Q: A tyrosine on one of the target's helices sits among several side chains of a 67-residue minibinder. The target is the damage-inducible protein DinB from Bacillales.

Target sequence: MKHEALRLYEYHVWANEKVFKRLQEVPEGVSEQEVPSVFPTITQTLAHILKTDYVWLLAMKGDSYEEVGPKVGVLLQELKGKNVHELRKLFAESAQQFRDFFGQISMEDTAPYTHPALGTVHARYADIVQHVANHGTYHRGNISAMLRQMGHAGASSDYIFYLFETSAVEQ

Starting binder: MSRLEKIFEKIKSMMSKKIRKEFEKYIKERGIKDVNDKLKAMNEFIEEDADGDPKALKLLYLLAFVV

Co-folded model of the target and the binder:
Amino acid sequence: MKHEALRLYEYHVWANEKVFKRLQEVPEGVSEQEVPSVFPTITQTLAHILKTDYVWLLAMKGDSYEEVGPKVGVLLQELKGKNVHELRKLFAESAQQFRDFFGQISMEDTAPYTHPALGTVHARYADIVQHVANHGTYHRGNISAMLRQMGHAGASSDYIFYLFETSAVEQ
Amino acid sequence: MSRLEKIFEKIKSMMSKKIRKEFEKYIKERGIKDVNDKLKAMNEFIEEDADGDPKALKLLYLLAFVV
């Protein structure tokens, strides 16, 4: 039986792909167009999702915030100048790294996460995966709003659609 | 001071003097006053404007808790 956190992570991957597929259907410059939002462009919002996913992967692997900095810096340099098509490839690479890690852990096991302003919390890997998916949903919602402001429909990425697309449909 | 304001002030205090001054100018020029917006602005500033400063980059981990 597949753990629910694994299913939720695969939803996160599927939902990101729905956004990339939608961006292939809109004019090329849309992803770089500046609009009032949390981040100025759709490309920047996608880069933020990817970078933040990587931060949490490193944290789950046991990195402290001091160890994370240089590794995130390397990713940020790689992200400079990337278009949506190049970003999609980096998202696929990130998903593979997450899946490799999931093969090494039990989702119900806990790890400590230390923040100088918040203290230390112990959370299951499943709880961190839920955060990753929820955080992605927040920013994908921002992307849908940005698309709408530019006159384009957003991606259809609700969790219920994921279930219908990935489950056996009876009748 | 709210808990979120305490988090913001703690993260800001961990910036180098140079980067902190640049960030404070960044938010002042944009009229950003609400702490929720300051945290998002800090994240954007570090991702785009901090020039790979290791002291700033480690703060992205701390911001991932609130952004």

How do the two meet?

A: That tyrosine, target Tyr65, touches binder Met14 from helix 1 and Lys58, Tyr61 and Leu62 from helix 4. Both helices also cover the target's stretch from His115 to Leu118, while binder helix 3 makes polar contacts with target His48 and Lys51. Every structure and outcome here is predicted, and none is measured. Each step makes one or more substitutions in the incumbent, the best design so far, and is judged against it.

Q: What does K58S do in helix 4?

A: Predicted affinity rises, and Ser58 joins the incumbent. The lysine lies against target Tyr65 and Glu66. Serine gives up Glu66 but stays against Tyr65 and hydrogen-bonds to its backbone, which probably repays the lost packing.

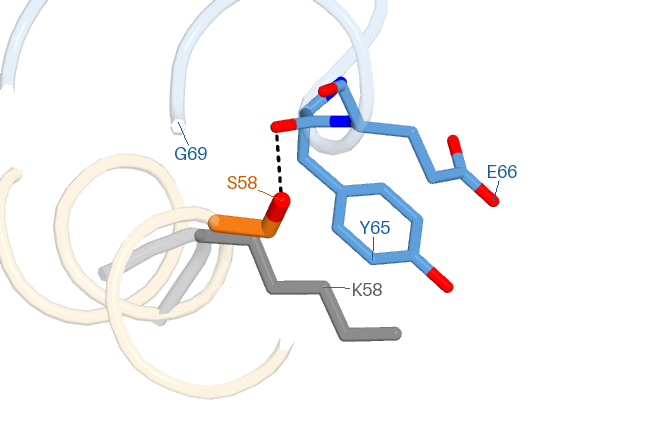
K58S beside target Tyr65, Glu66 and Gly69, with the old side chain gray, the new one orange and the target's residues blue. The close-ups each come from a single predicted structure, whose polar contacts are dashed; the text follows the consensus of the predictions, so the two can differ.

Q: And K10M, in helix 1?

A: The modelled interface deteriorates, so Lys10 stays. Lysine spans target Pro116 and Ala117, whereas methionine reaches only Ala117. Binder Ile7 also loses target Ala117, and binder Ile11 loses target His115, suggesting that the helix sits less snugly.

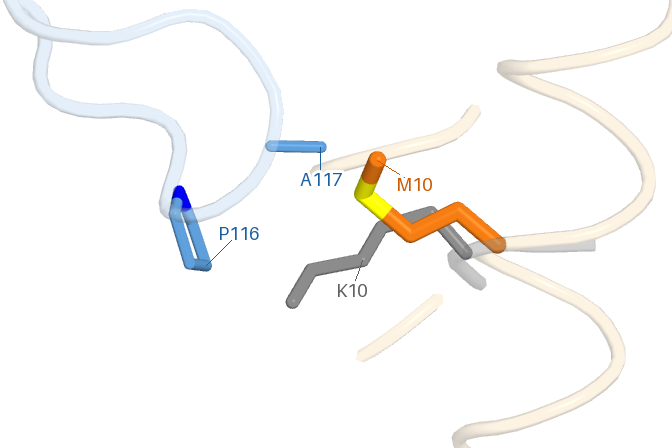
K10M next to target Pro116 and Ala117.

Q: What comes of S58V?

A: It is a far poorer predicted binder, with no reliable placement on the target. Valine lacks the hydroxyl that bonds to the backbone of target Tyr65, and its branched shape is unfavorable in helices. Either could contribute, and serine is kept.

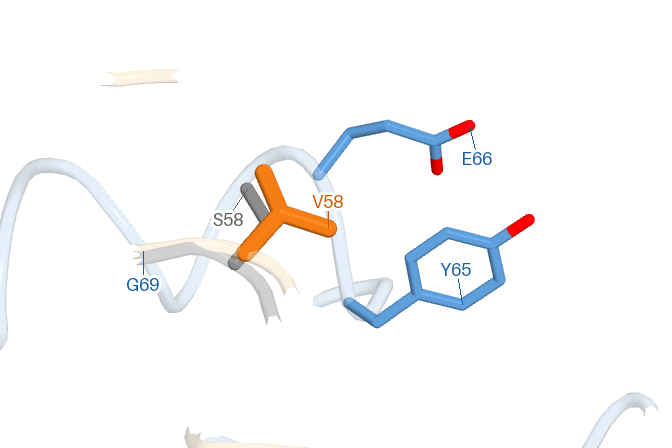
S58V with target Tyr65, Glu66 and Gly69.

Q: How does the pair I11T/L57Q fare?

A: Predicted affinity falls, and neither is kept. In helix 1, threonine fails to hold the isoleucine's contact with target His115. In helix 4, leucine covers target Gly69 and Gly73, but glutamine meets only Gly69. Other contacts appear, including a salt bridge from binder Asp51 to target Lys80. Both substitutions trade hydrophobic surface for polar groups, and their effects cannot be separated.

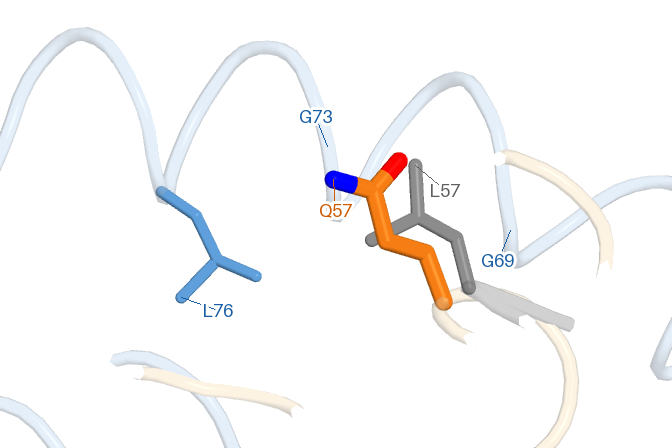
L57Q near target Gly69, Gly73 and Leu76.

Q: What about F65M, late in helix 4?

A: The modelled interface deteriorates sharply. Binder Phe65 rests against target Trp56, His115 and Leu118; methionine keeps the first two and exchanges Leu118 for Tyr113. A flexible chain may be a poor stand-in for a flat ring among these aromatic neighbors. The phenylalanine remains.

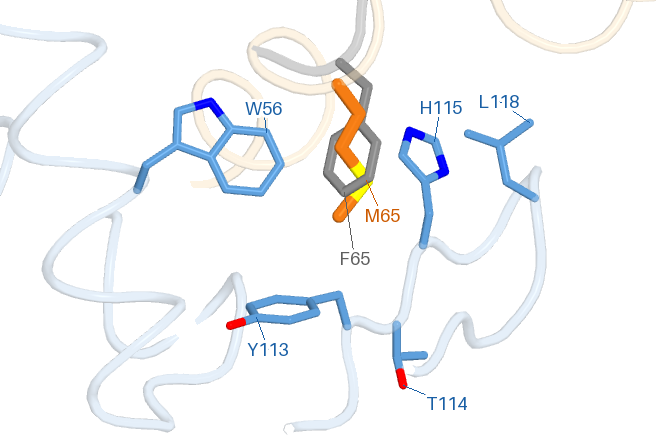
F65M among target Trp56, Tyr113, His115 and Leu118.

Q: And next door, A64G?

A: This is a poorer predicted binder, so alanine stays. Its methyl group sits on target Trp56, while glycine only grazes Trp56 and His131. Removing the methyl probably costs both packing and helix stability.

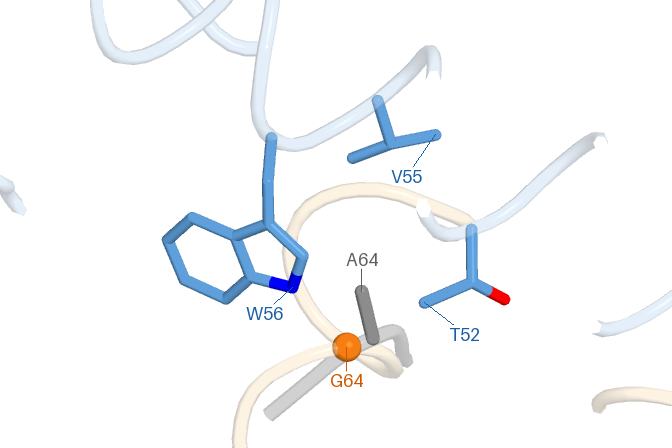
A64G facing target Thr52, Val55 and Trp56.

Q: What happens with M14I in helix 1?

A: Predicted affinity falls. Methionine bridges target Tyr65 and Pro116, but isoleucine touches only Pro116, and binder Lys40 loses target Val38 as well. The long, unbranched methionine seems better shaped for this gap and is retained.

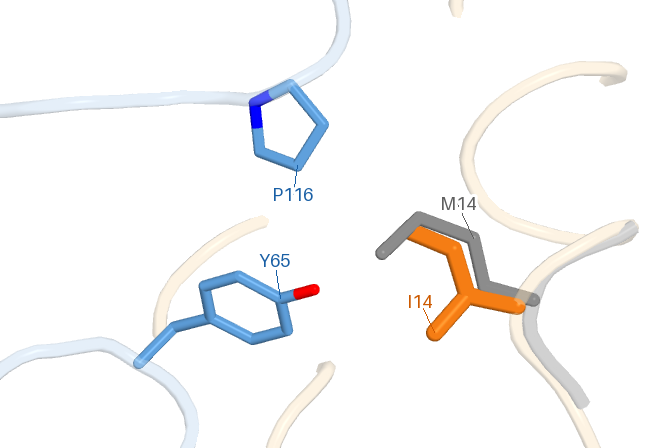
M14I beside target Tyr65 and Pro116.

Q: How about I7M/A64L?

A: The result is a much poorer predicted binder, and both are dropped. In the incumbent, binder Ile7 contacts target Ala117 and Leu118, and binder Ala64 contacts target Trp56. The variant has no dependable bound arrangement to compare. Leucine may crowd the alanine's space, but the pair does not isolate it.

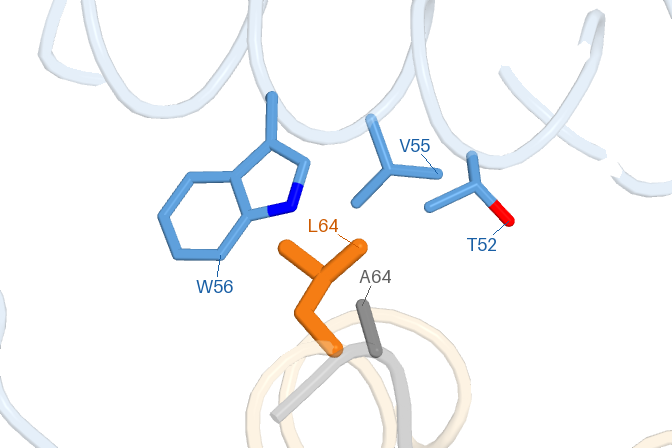
A64L with target Thr52, Val55 and Trp56.

Q: What does D51M/L62F give?

A: Predicted affinity rises greatly, and this becomes the incumbent. Binder Asp51, in a loop, has no steady partner, whereas methionine lies against target Leu76, Gln77 and Lys80. In helix 4, Phe62 keeps the leucine's contacts with target Tyr65, His115 and Pro116, including the backbone hydrogen bond to His115.

Elsewhere, the backbone of binder Val67 gains hydrogen bonds to target His48 and His139, and binder Ala64 meets target Val55. Binder Tyr61 and Phe65 lose target Val55 and Leu118, respectively. The new hydrophobic patch and the broader ring may both help, though this step cannot divide the credit.

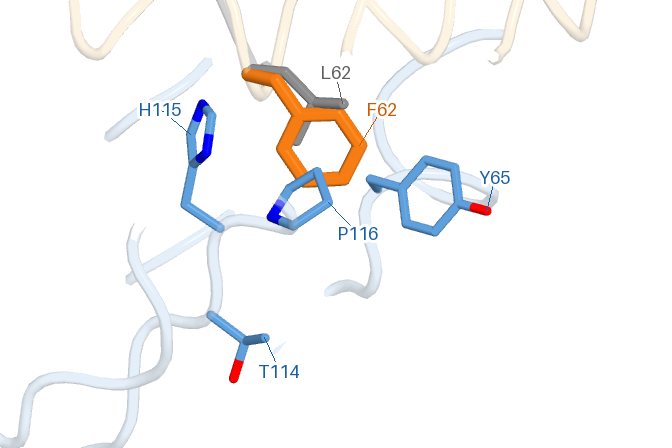
L62F among target Tyr65, Thr114, His115 and Pro116.

Q: What follows from S58N/A64L?

A: Predicted affinity falls steeply, leaving the incumbent in place. No trustworthy complex emerges, so it is unclear what replaces the serine's bond to target Tyr65 or the alanine's packing with target Val55 and Trp56. Both pairs containing A64L behave this way, which casts suspicion on leucine without proving it responsible.

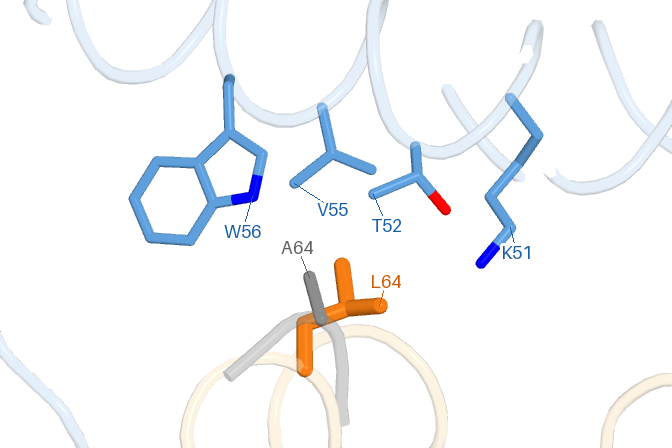
A64L near target Lys51, Thr52, Val55 and Trp56.

Q: And F62W?

A: The modelled interface deteriorates, and Phe62 stays. Tryptophan keeps the same partners and adds target Thr114, while binder Glu44 loses target Phe39. The bulkier ring may shift the binder, so touching more residues need not mean fitting better.

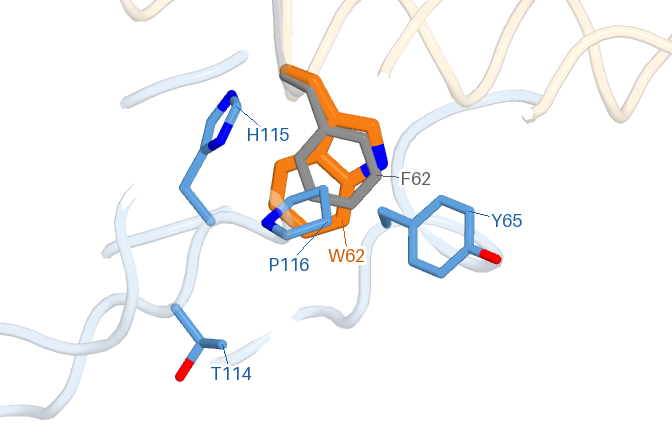
F62W with target Tyr65, Thr114, His115 and Pro116.

Q: What does E47W do in helix 3?

A: It makes a far poorer predicted binder, whose position on the target is uncertain. The incumbent's glutamate, which is kept, forms a salt bridge with target Lys51 and touches Leu76. Tryptophan removes the charge and adds bulk, either of which could explain the result.

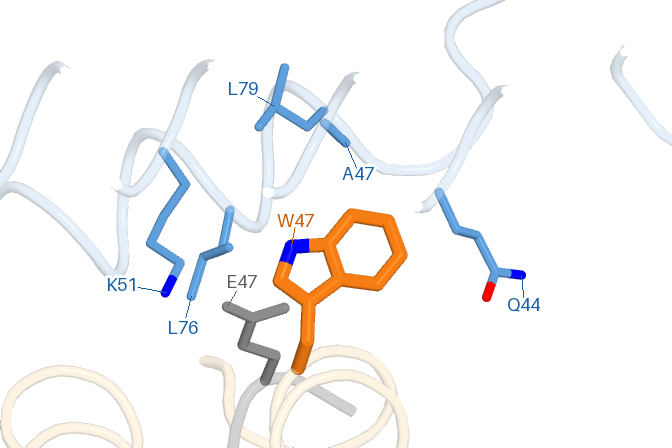
E47W near target Gln44, Lys51, Leu76 and Leu79.

Q: Back in helix 1, what about M14F?

A: Predicted affinity falls a long way, with no convincing bound structure, so Met14 stays. A rigid ring may not fit where methionine lies between target Tyr65 and Pro116. Taken with isoleucine, this suggests that shape matters here beyond hydrophobicity.

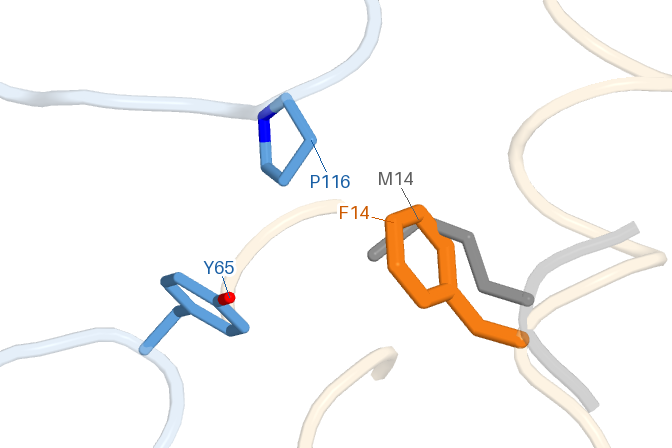
M14F next to target Tyr65 and Pro116.

Q: How does F62L/V67F turn out?

A: The modelled interface deteriorates markedly, and the pair is discarded. Leucine keeps the partners of Phe62. At the binder's tip, Phe67 adds packing against target Phe39 and retains backbone hydrogen bonds to His48 and His135, but loses the one to His139. Binder Met51 also loses target Lys80. Either substitution could be responsible.

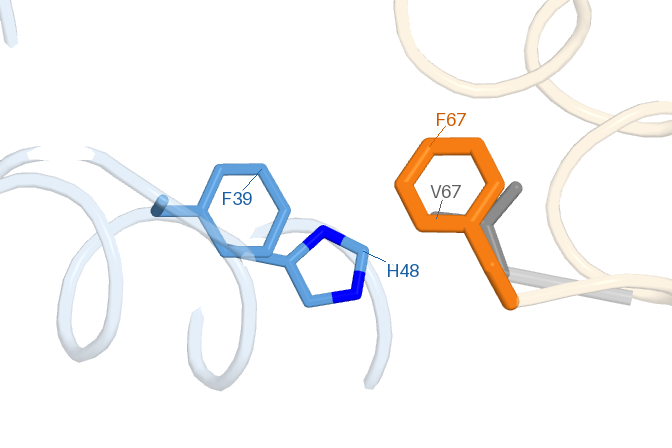
V67F beside target Phe39 and His48.

Q: What is the effect of S58Y?

A: Predicted affinity falls heavily. The new ring still touches target Tyr65, but the hydrogen bond to its backbone disappears. Binder Met14 also loses that target tyrosine, and binder Met51 loses target Lys80. Serine stays; its hydroxyl, held close to the helix, seems to suit a distance that tyrosine's overshoots.

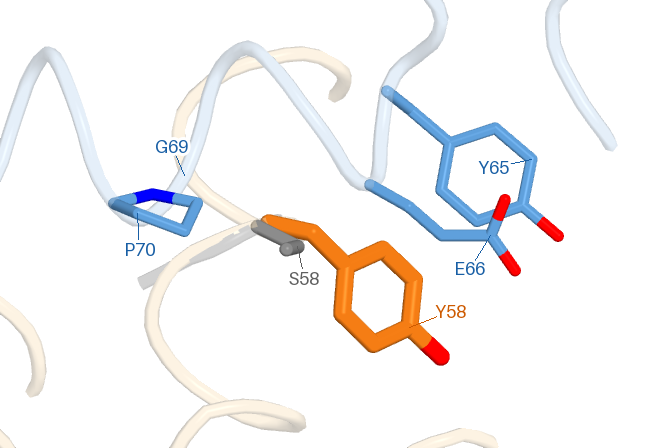
S58Y with target Tyr65, Glu66, Gly69 and Pro70.

Q: And F62M?

A: This is a much poorer predicted binder, and it is set aside. Methionine keeps target Tyr65, His115 and Pro116 and the backbone hydrogen bond, while binder Phe65 regains target Leu118. The contacts do not explain the fall, though the ring's flat, rigid surface may matter.

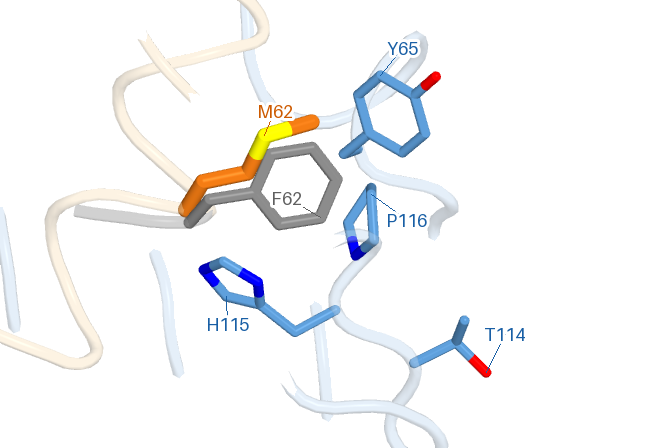
F62M among target Tyr65, Thr114, His115 and Pro116.

Q: What does I7V do in helix 1?

A: The modelled interface improves, and Val7 enters the incumbent. Valine keeps the isoleucine's contacts with target Ala117 and Leu118 and adds His115. Being one carbon smaller may let it settle closer to this stretch.

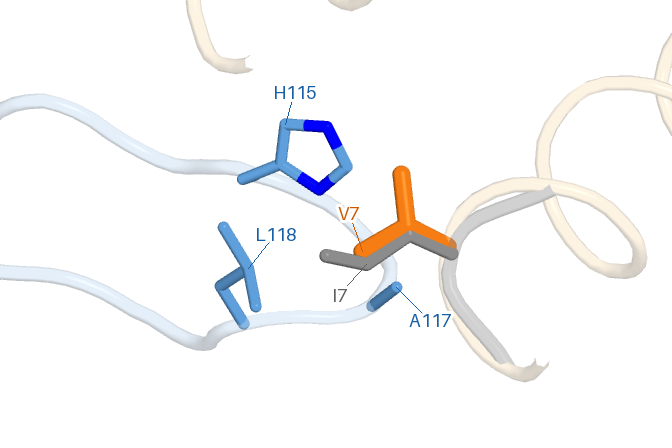
I7V beside target His115, Ala117 and Leu118.

Q: What about F62L on its own?

A: Predicted affinity falls, so Phe62 is retained. Leucine has the same partners, but binder Val7 loses target His115 and binder Val67 loses its packing against target His48, although binder Tyr61 regains target Val55. Since Met51 is present in both designs, phenylalanine appears to make a contribution of its own.

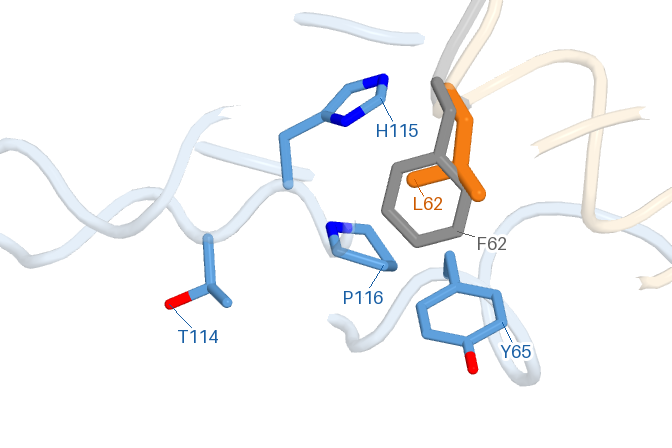
F62L with target Tyr65, Thr114, His115 and Pro116.

Q: Which design ranks highest overall?

A: The one carrying I7V/D51M/K58S/L62F. It is a far better predicted binder than the start, and its interface is modelled with confidence.

Its sequence: MSRLEKVFEKIKSMMSKKIRKEFEKYIKERGIKDVNDKLKAMNEFIEEDAMGDPKALSLLYFLAFVV

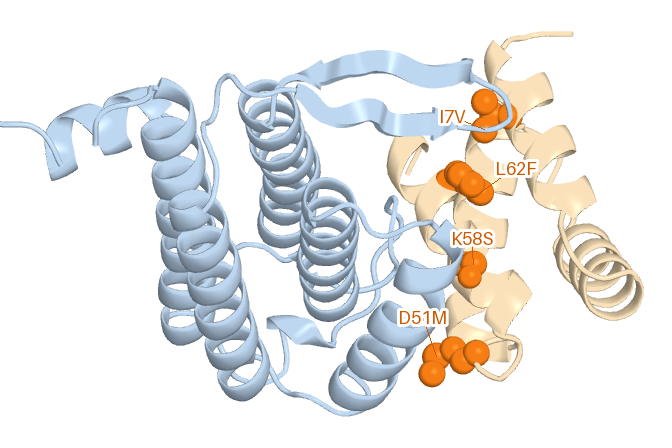
The whole final complex, with the target pale blue, the binder pale orange and the side chains of I7V/D51M/K58S/L62F as orange spheres.

Q: So what does this target want from a binder?

A: The predictions favor a closely fitted aromatic center on helix 4. Binder Phe62 lies against target Tyr65, His115 and Pro116, where it outranks leucine, methionine and tryptophan. Binder Phe65, against target Trp56 and His115, outranks methionine. Small residues are favored beside these rings: Ser58 to bond with the backbone of target Tyr65, and Ala64 to sit by target Val55.

In helix 1, they favor compact Val7, long Lys10 and flexible Met14 along the target's His115 to Leu118 stretch. Around the edge, they favor an acidic Glu47 opposite target Lys51. Binder Met51 near target Leu76, hydrophobic Ile11 and Leu57, and Val67 with its backbone among the target's histidines also belong to the preferred design, though their support comes only from paired substitutions.

The changes to avoid, by these predictions, are valine or tyrosine at binder position 58, isoleucine or phenylalanine at 14, methionine at 10, tryptophan at 47, and glycine or probably leucine at 64. Added bulk or hydrophobicity appears to raise predicted affinity only where its shape fits and the nearby polar contacts survive.